Nanobody variants against a DUF35 domain-containing protein

The target was a DUF35 domain-containing protein from Micromonosporaceae, possibly a single domain of it. The site spanned several strands, the loops beside them and a helical flank, mixing aromatic and aliphatic side chains with charged ones.

Target sequence: MDAGRVWRLYHRGELVGEIDEQSHDFPWTYGRFRPLPGFEPLRPLFVARSAALDADDDETMIRIGDEIRAAVTMTHPDGRPVAEFLLSIEDDEAGFRWHDEPFEDG

Starting nanobody (VHH): QVQLQESGGGLVQPGGSLRLSCAASGFTLGPYQISWVRQAPGEGREWVSDIIIYVNSIFYADSVKGRFTIARDNVKNTLYLLMDSLKSDDTAVYYCARTKPYLPPRNSEENYHWGQGTQVTVSS

Predicted starting complex, target first:
């Protein structure tokens, strides 16, 4: 694990949060989430996703997951854009998996 | 009802090839994390590969990278594991498993749906 690796989240071009990388369970990366004020409008999406998980409501989890993917962008610790990712945030814990190349359908 | 059914296992010589199938019913594969996991006799489960189709997110364990390939047939709602250059160490029961959409498993298997498994035996 690289010391001080920080992944950054953006919403509409604004930095809204940071993830301090802590551990891996390949292919997932885990870290501590530090929100900035711009994250507050997004927080209800992540809270609703956790509630859908508790309710075993896969349809709602899919819908919210798609909303999160549309609303958030991420950069590597070195500032390069992450092309594709899936992201979970609960309280101050984040989990994500990522790829450096855009997907093409098919 | 969510079901996964593996097939395509068998006896093959070292260096041989097999194609495993994971047929899904009761859900569409697309947004789910679908994993191939194997278990050799007397050993714990070993993660082999997974895919999330909607984002074309595919990963392989180092032990199989370059020899195994995930493929899919969306019309049949079926995932494949194409296994080439098989070795005796690949002998195991192979399972496909589904976990929650878009969510990391958080080191827990409680959200998994498992198939029944298919035996692969690599022997002279």
């Amino acid at each position: 694990m690289d010391a001080g690796r920080v992944w950054r989240l953006y919403h509409r071009g604004e930095l809204v949060g940071e993830i301090d990388e802590q551990s891996h369970d390949f292919p997932w990366t885990y870290g501590r989430f530090r929100p900035l004020p711009g994250f507050e409008p997004l927080r209800p999406l992540f809270v609703a996703r956790s509630a859908a998980l508790d309710a075993d409501d896969d349809e709602t989890m899919i819908r919210i997951g798609d909303e999160i993917r549309a609303a958030v962008t991420m950069t590597h610790p070195d500032g390069r854009p992450v092309a594709e990712f899936l992201l979970s945030i609960e309280d101050d814990e984040a989990g994500f998996r990522w790829h450096d190349e855009p997907f093409e359908d098919g | 009802q969510v079901q996964l059914q593996e097939s395509g296992g068998g006896l093959v010589q070292p260096g041989g090839s097999l194609r495993l199938s994971c047929a899904a019913s009761g859900f569409t594969l697309g947004p789910y994390q679908i994993s191939w996991v194997r278990q050799a006799p007397g050993e714990g489960r070993e993660w082999v590969s997974d895919i999330i189709i909607y984002v074309n997110s595919i990963f392989y364990a180092d032990s199989v990278k370059g020899r195994f390939t995930i493929a899919r047939d969306n019309v049949k709602n079926t995932l494949y594991l194409l296994m080439d250059s098989l070795k005796s160490d690949d002998t195991a029961v192979y399972y496909c498993a589904r976990t929650k959409p878009y969510l990391p498993p958080r080191n827990s298997e409680e959200n998994y749906h498992w198939g029944q498994g298919t035996q692969v035996t690599v022997s002279s």

All structures and binding outcomes here were computed, not measured. Numbering runs sequentially along each chain, without an antibody scheme.

Initially, the nanobody's CDR1 loop reached target W28, D58 and I62, CDR2 lay against target L86, R97 and H99, and CDR3 stretched from the helices to the strands. Each round made substitutions in the incumbent, the best binder so far.

Round 1 paired V55T with L103I and scored below the starting design. Binder V55 had rested on target L86 and F103, whereas the more polar threonine only grazed L86, and binder S57 lost hydrogen bonds. Isoleucine kept leucine's contacts and added target M61, so V55T seemed the likelier cause, though it was not tested alone.

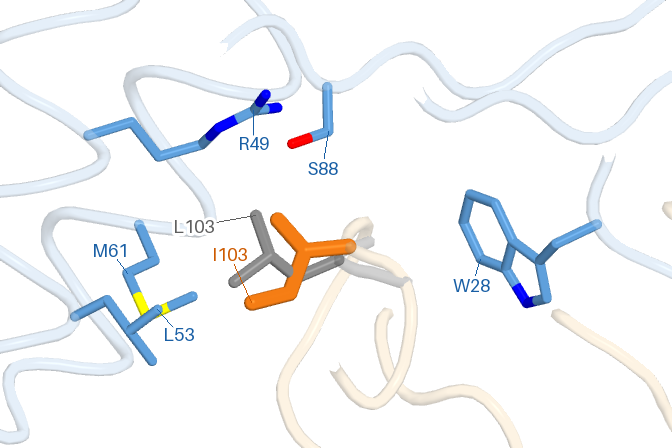
L103I, with the old side chain gray, the new one orange, and target residues including R49, L53 and M61 blue. Here and below, any dashes link polar atoms that lie close in one sampled model; some don't hold up in repeat predictions, and the text doesn't count them.

In round 2, I58E was expected to reduce affinity. Neither side chain made much contact with the target, but binder S57 lost its hold on target H99, and binder V55 left target F103. The new charge may have unsettled its CDR2 neighbours.

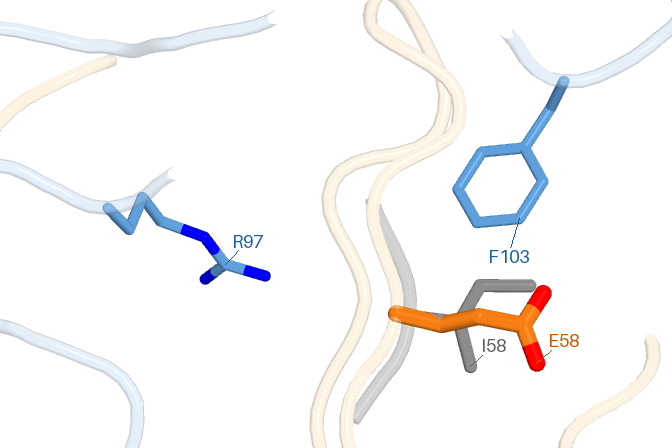
I58E beside target R97 and F103.

Round 3 combined I52W, N56F and K100N, and the modelled interface deteriorated sharply. Binder I52 had lain against target L86 and R97, while binder K100 formed a salt bridge with target D56. The variant could not be placed reliably, so crowding and lost charge pairing remained conjectures.

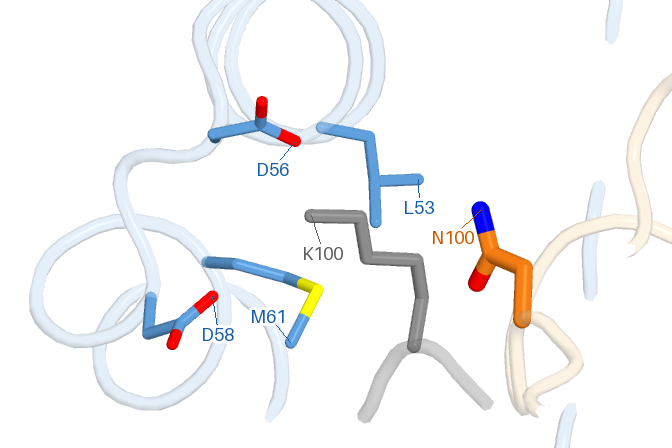
K100N with target L53, D56 and D58.

F59Y, in round 4, scored below the incumbent. Tyrosine preserved the ring's contacts with target F26, P27, R97 and H99 and added a hydrogen bond to the target W98 backbone. However, binder S57 lost bonds to target R97 and H99, suggesting that accommodating the hydroxyl cost more than it returned.

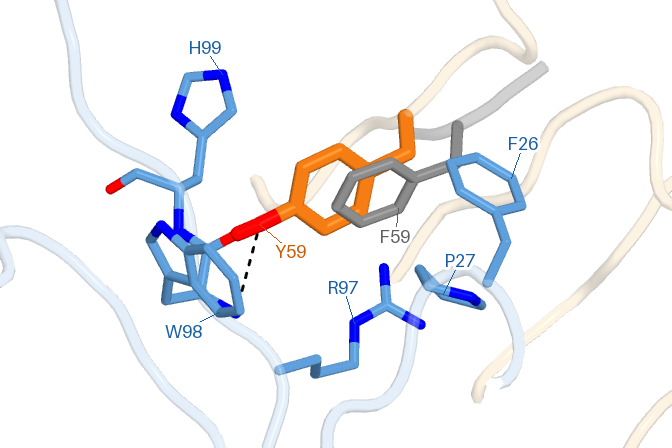
F59Y among target F26, P27, R97, W98 and H99.

With Y32R and L103M in round 5, the modelled interface deteriorated. Arginine replaced tyrosine's hydrogen bond to target D58 with salt bridges to D56 and D58, and methionine traded target R49 for E90. The binder shifted, and its Q33 and S57 lost hydrogen bonds to target W28 and R97, which perhaps outweighed the new charge pairs.

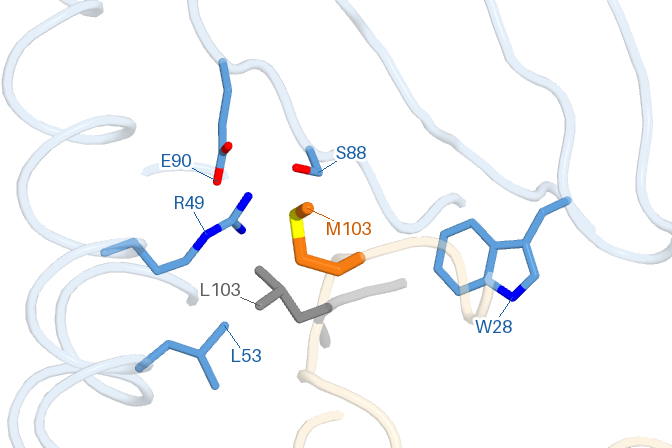
L103M near target R49, L53 and E90.

Round 6 tried I52M alone, which was expected to reduce affinity. Methionine retained target L86 but not R97, and binder V55 lost its packing too. A flexible chain may have supported this patch less well than branched isoleucine.

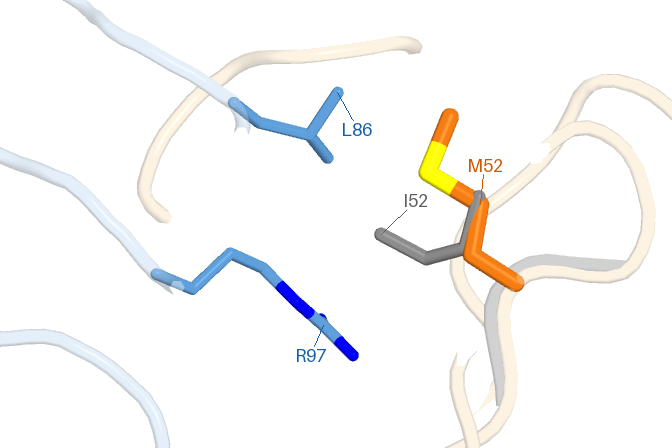
I52M beside target L86 and R97.

I52N and N107S, in round 7, scored far below the incumbent. No dependable binding arrangement emerged. Because binder N107 had lacked a steady partner, putting polar asparagine beside hydrophobic target L86 was the more plausible problem, although the pair was not separated.

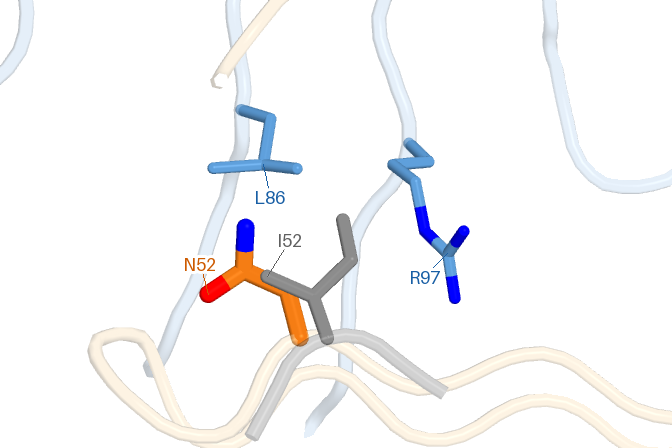
I52N with target L86 and R97.

Round 8 introduced S57M, P101K and P104E, and the modelled interface deteriorated. Methionine gave up serine's hydrogen bonds to target R97 and H99, and glutamate lost proline's packing against target W28, Y30 and G95. Lysine found target D56 and D58 in a shifted pose, apparently too little compensation.

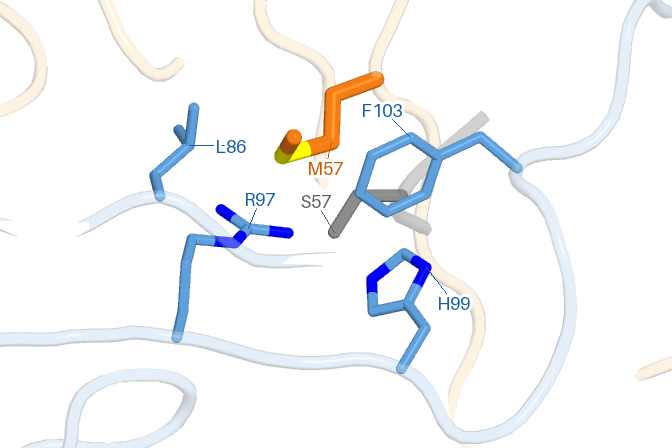
S57M near target L86, R97, H99 and F103.

In round 9, S57Y was expected to reduce affinity greatly. Serine had fitted against target H99 and F103 while hydrogen bonding to R97 and H99. With tyrosine the prediction settled on no trustworthy pose, suggesting that the ring was too large for this space.

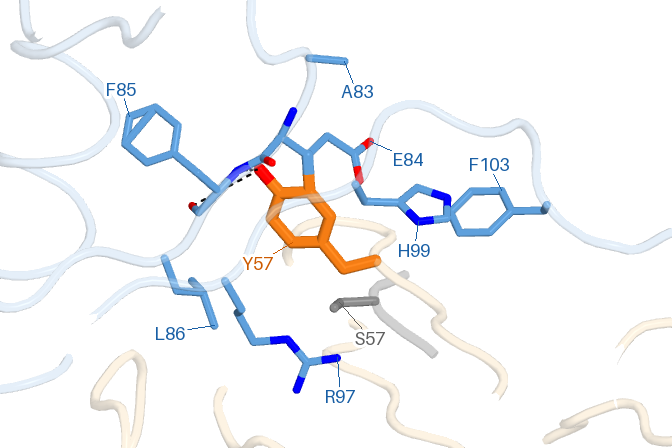
S57Y among target L86, R97, H99 and F103.

Round 10 brought together I52M, S57Y and K100G, and scored far below the incumbent. The binder's placement was again uncertain. The first two substitutions had each been unfavourable alone, and glycine removed the side chain that reached target L53 and D56.

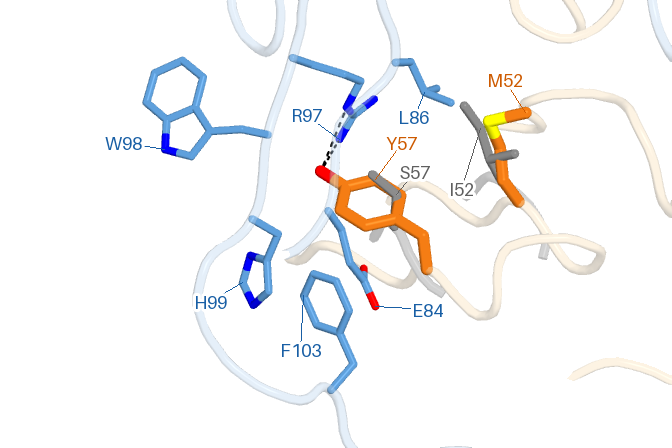
S57Y and I52M with target L86, R97, H99 and F103.

With Q33E and P101M in round 11, the modelled interface improved. Glutamate kept glutamine's hydrogen bond to target W28, packed against that ring and added a salt bridge to target R97, already paired with binder D50. Methionine contacted target W28 where proline had touched M61. Better charge pairing and fuller burial of the tryptophan could both have helped.

The pose also shifted. Binder Y102 left target R49 and L86 for L53 and D54, and binder L103 settled onto the strands around target Y30. Both substitutions were carried forward.

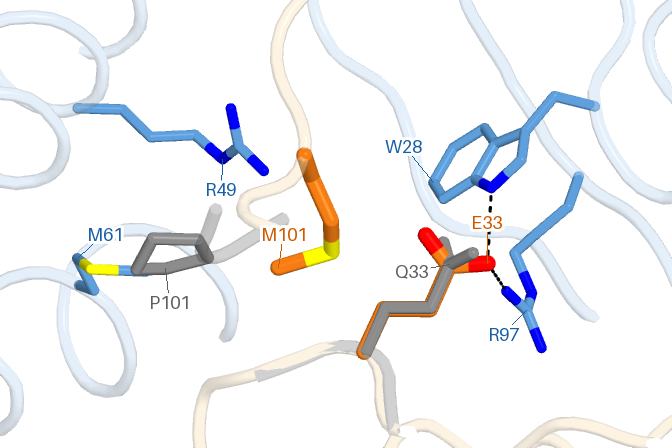
P101M and Q33E near target W28, M61 and R97, with the old binder laid onto the new pose.

Round 12 tested Y32F, V55M and R106K, which scored far below the new incumbent. They removed the hydroxyl available to target D58, lengthened a side chain against target L86 and F103, and shortened the partner of target D54 and E90. Without a credible pose, contacts could not show which mattered.

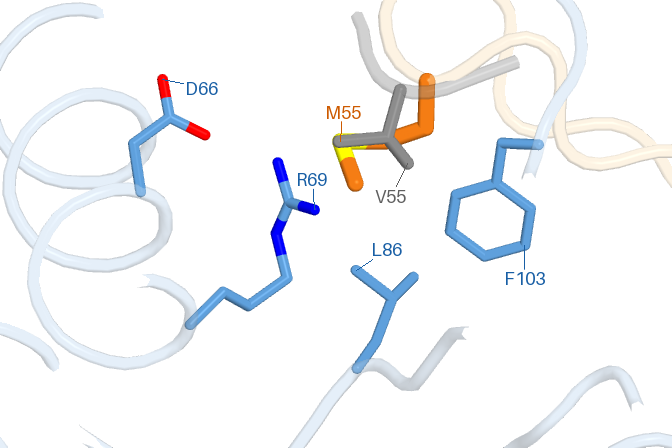
V55M beside target R69, L86 and F103.

D50A, Y102L and L103M, in round 13, were expected to reduce affinity substantially. Alanine lost the salt bridge to target R97, and leucine lost tyrosine's hydrogen bond to target D54. Packing partners persisted at all three positions, which pointed toward the missing polar interactions.

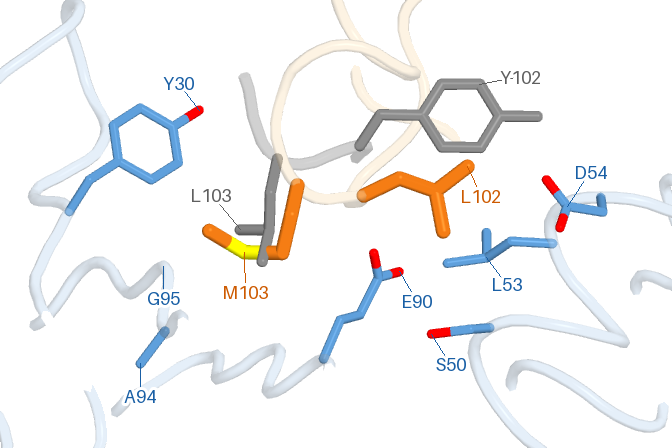
L103M and Y102L with target Y30, L53, D54 and E90.

Round 14 combined P104F, S108R and Y112M, and scored above the incumbent. Where serine had made no lasting contact, arginine formed a salt bridge with target D25, bonded to the F26 backbone and lay against W28. Phenylalanine leaned on target E90, while binder P105 took over the old proline's contact with target Y30. Binder position 112 had no steady partner before or after. A wider footprint plausibly explained the gain, though no substitution was isolated, and all three were kept.

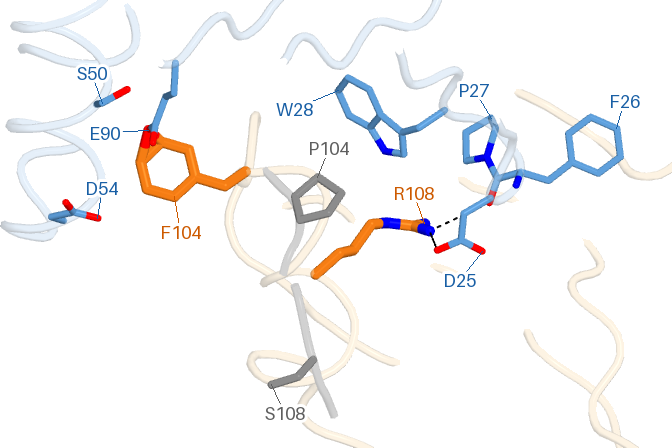
P104F and S108R near target D25, F26, W28 and E90, with the old binder laid onto the new pose.

After I51L, S57R and I58M in round 15, the modelled interface deteriorated markedly. Binder positions 51 and 58 had little contact to lose. Arginine reached target E84 but abandoned serine's hydrogen bonds to R97 and H99, probably a poor exchange despite the new salt bridge.

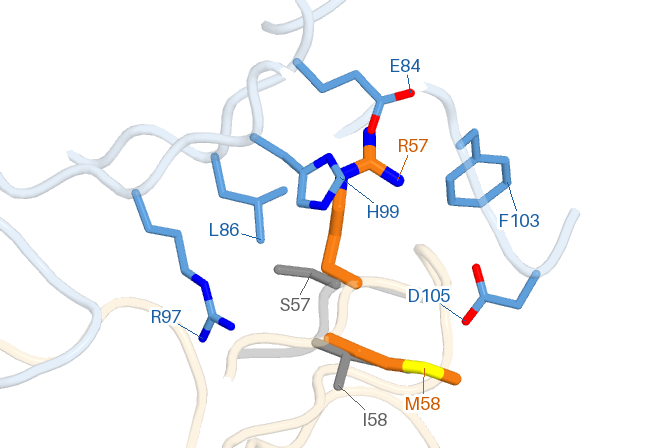
S57R and I58M with target E84, R97, H99 and F103.

In round 16, I52Y was expected to enhance affinity, and it joined the incumbent. Isoleucine had touched target W28, L86 and R97, whereas tyrosine kept only L86, and binder M101 moved from target M61 back to W28. The ring may have filled the space better, but the contacts alone did not explain the gain.

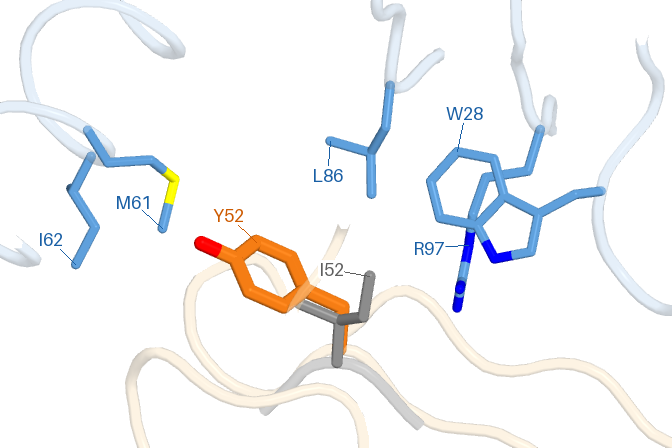
I52Y among target W28, M61, L86 and R97.

Round 17, with P31I, S57Y and F59L, scored far below that incumbent. Isoleucine added contact with target I62, but tyrosine lost serine's hydrogen bonds, and leucine no longer reached target R97 and W98 as phenylalanine had. Both losses fell along the same target strand, which likely served as an anchor.

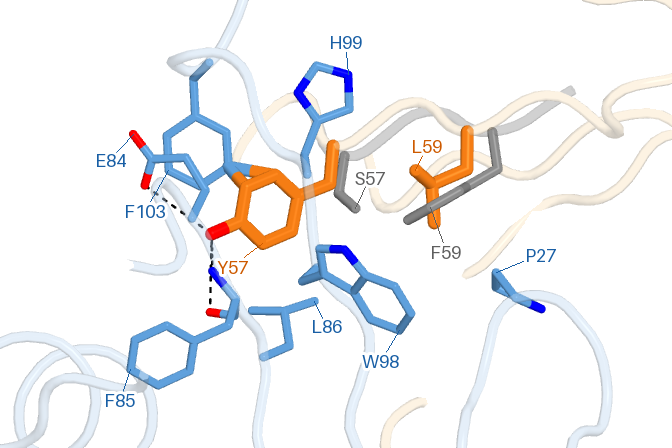
S57Y and F59L near target P27, L86, W98, H99 and F103.

D50E, I51V and S57Y followed in round 18, and the modelled interface deteriorated severely. Tyrosine managed a hydrogen bond to target H99 but none to R97, and valine made no steady contact. Binder positions 50 and 33 both lost their salt bridges to target R97. Keeping a negative charge was thus not enough here, though the tyrosine obscured the effect of the longer acid.

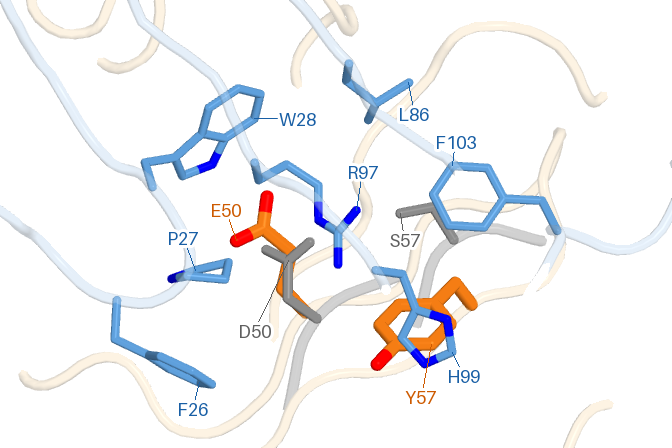
S57Y and D50E with target P27, R97, H99 and F103.

Round 19 made D50W, V55M and R108G, a set expected to reduce affinity steeply. Tryptophan and glycine removed salt bridges to target R97 and D25 respectively, and binder E33 lost its hold on target W28. Methionine kept valine's partners and added target R69, seemingly a small return for those losses.

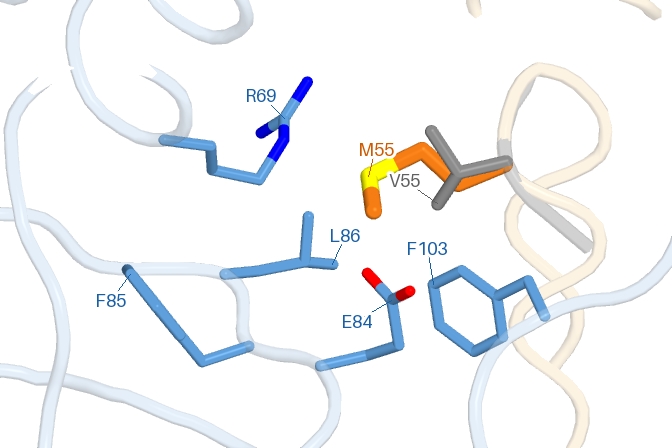
V55M near target R69, E84, L86 and F103.

The best design overall came from round 16 and carried Q33E, I52Y, P101M, P104F, S108R and Y112M. It scored far above the start, with a confidently predicted interface.

Final sequence: QVQLQESGGGLVQPGGSLRLSCAASGFTLGPYEISWVRQAPGEGREWVSDIYIYVNSIFYADSVKGRFTIARDNVKNTLYLLMDSLKSDDTAVYYCARTKMYLFPRNREENMHWGQGTQVTVSS

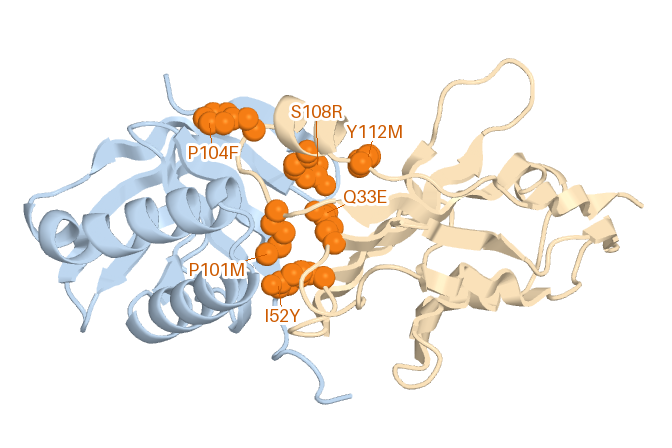
The whole final complex, with the target pale blue, the binder pale orange, and side chains that differ from the start as orange spheres.

The predictions favoured a binder anchored on the target strand from R97 to H99. That meant a small, hydrogen-bonding serine at binder position 57, phenylalanine at 59, and the binder acids D50 and E33 facing target R97. Around this core they favoured binder Y52 and V55 against target L86, and binder M101 against target W28. In the best model, binder L103 and F104 covered the strands near target E90, while binder K100 and R108 supplied positive charge toward target D56 and D58, and D25, respectively. Most of these preferences rested on grouped substitutions, with those at binder positions 52, 57 and 59 tested singly.

The predictions argued against bulk at binder position 57, methionine at 52, glutamate at 58 and an added hydroxyl at 59, and every variant that replaced binder D50 scored far below its incumbent. New contacts elsewhere never made up, in these models, for broken bonds to target R97 and H99.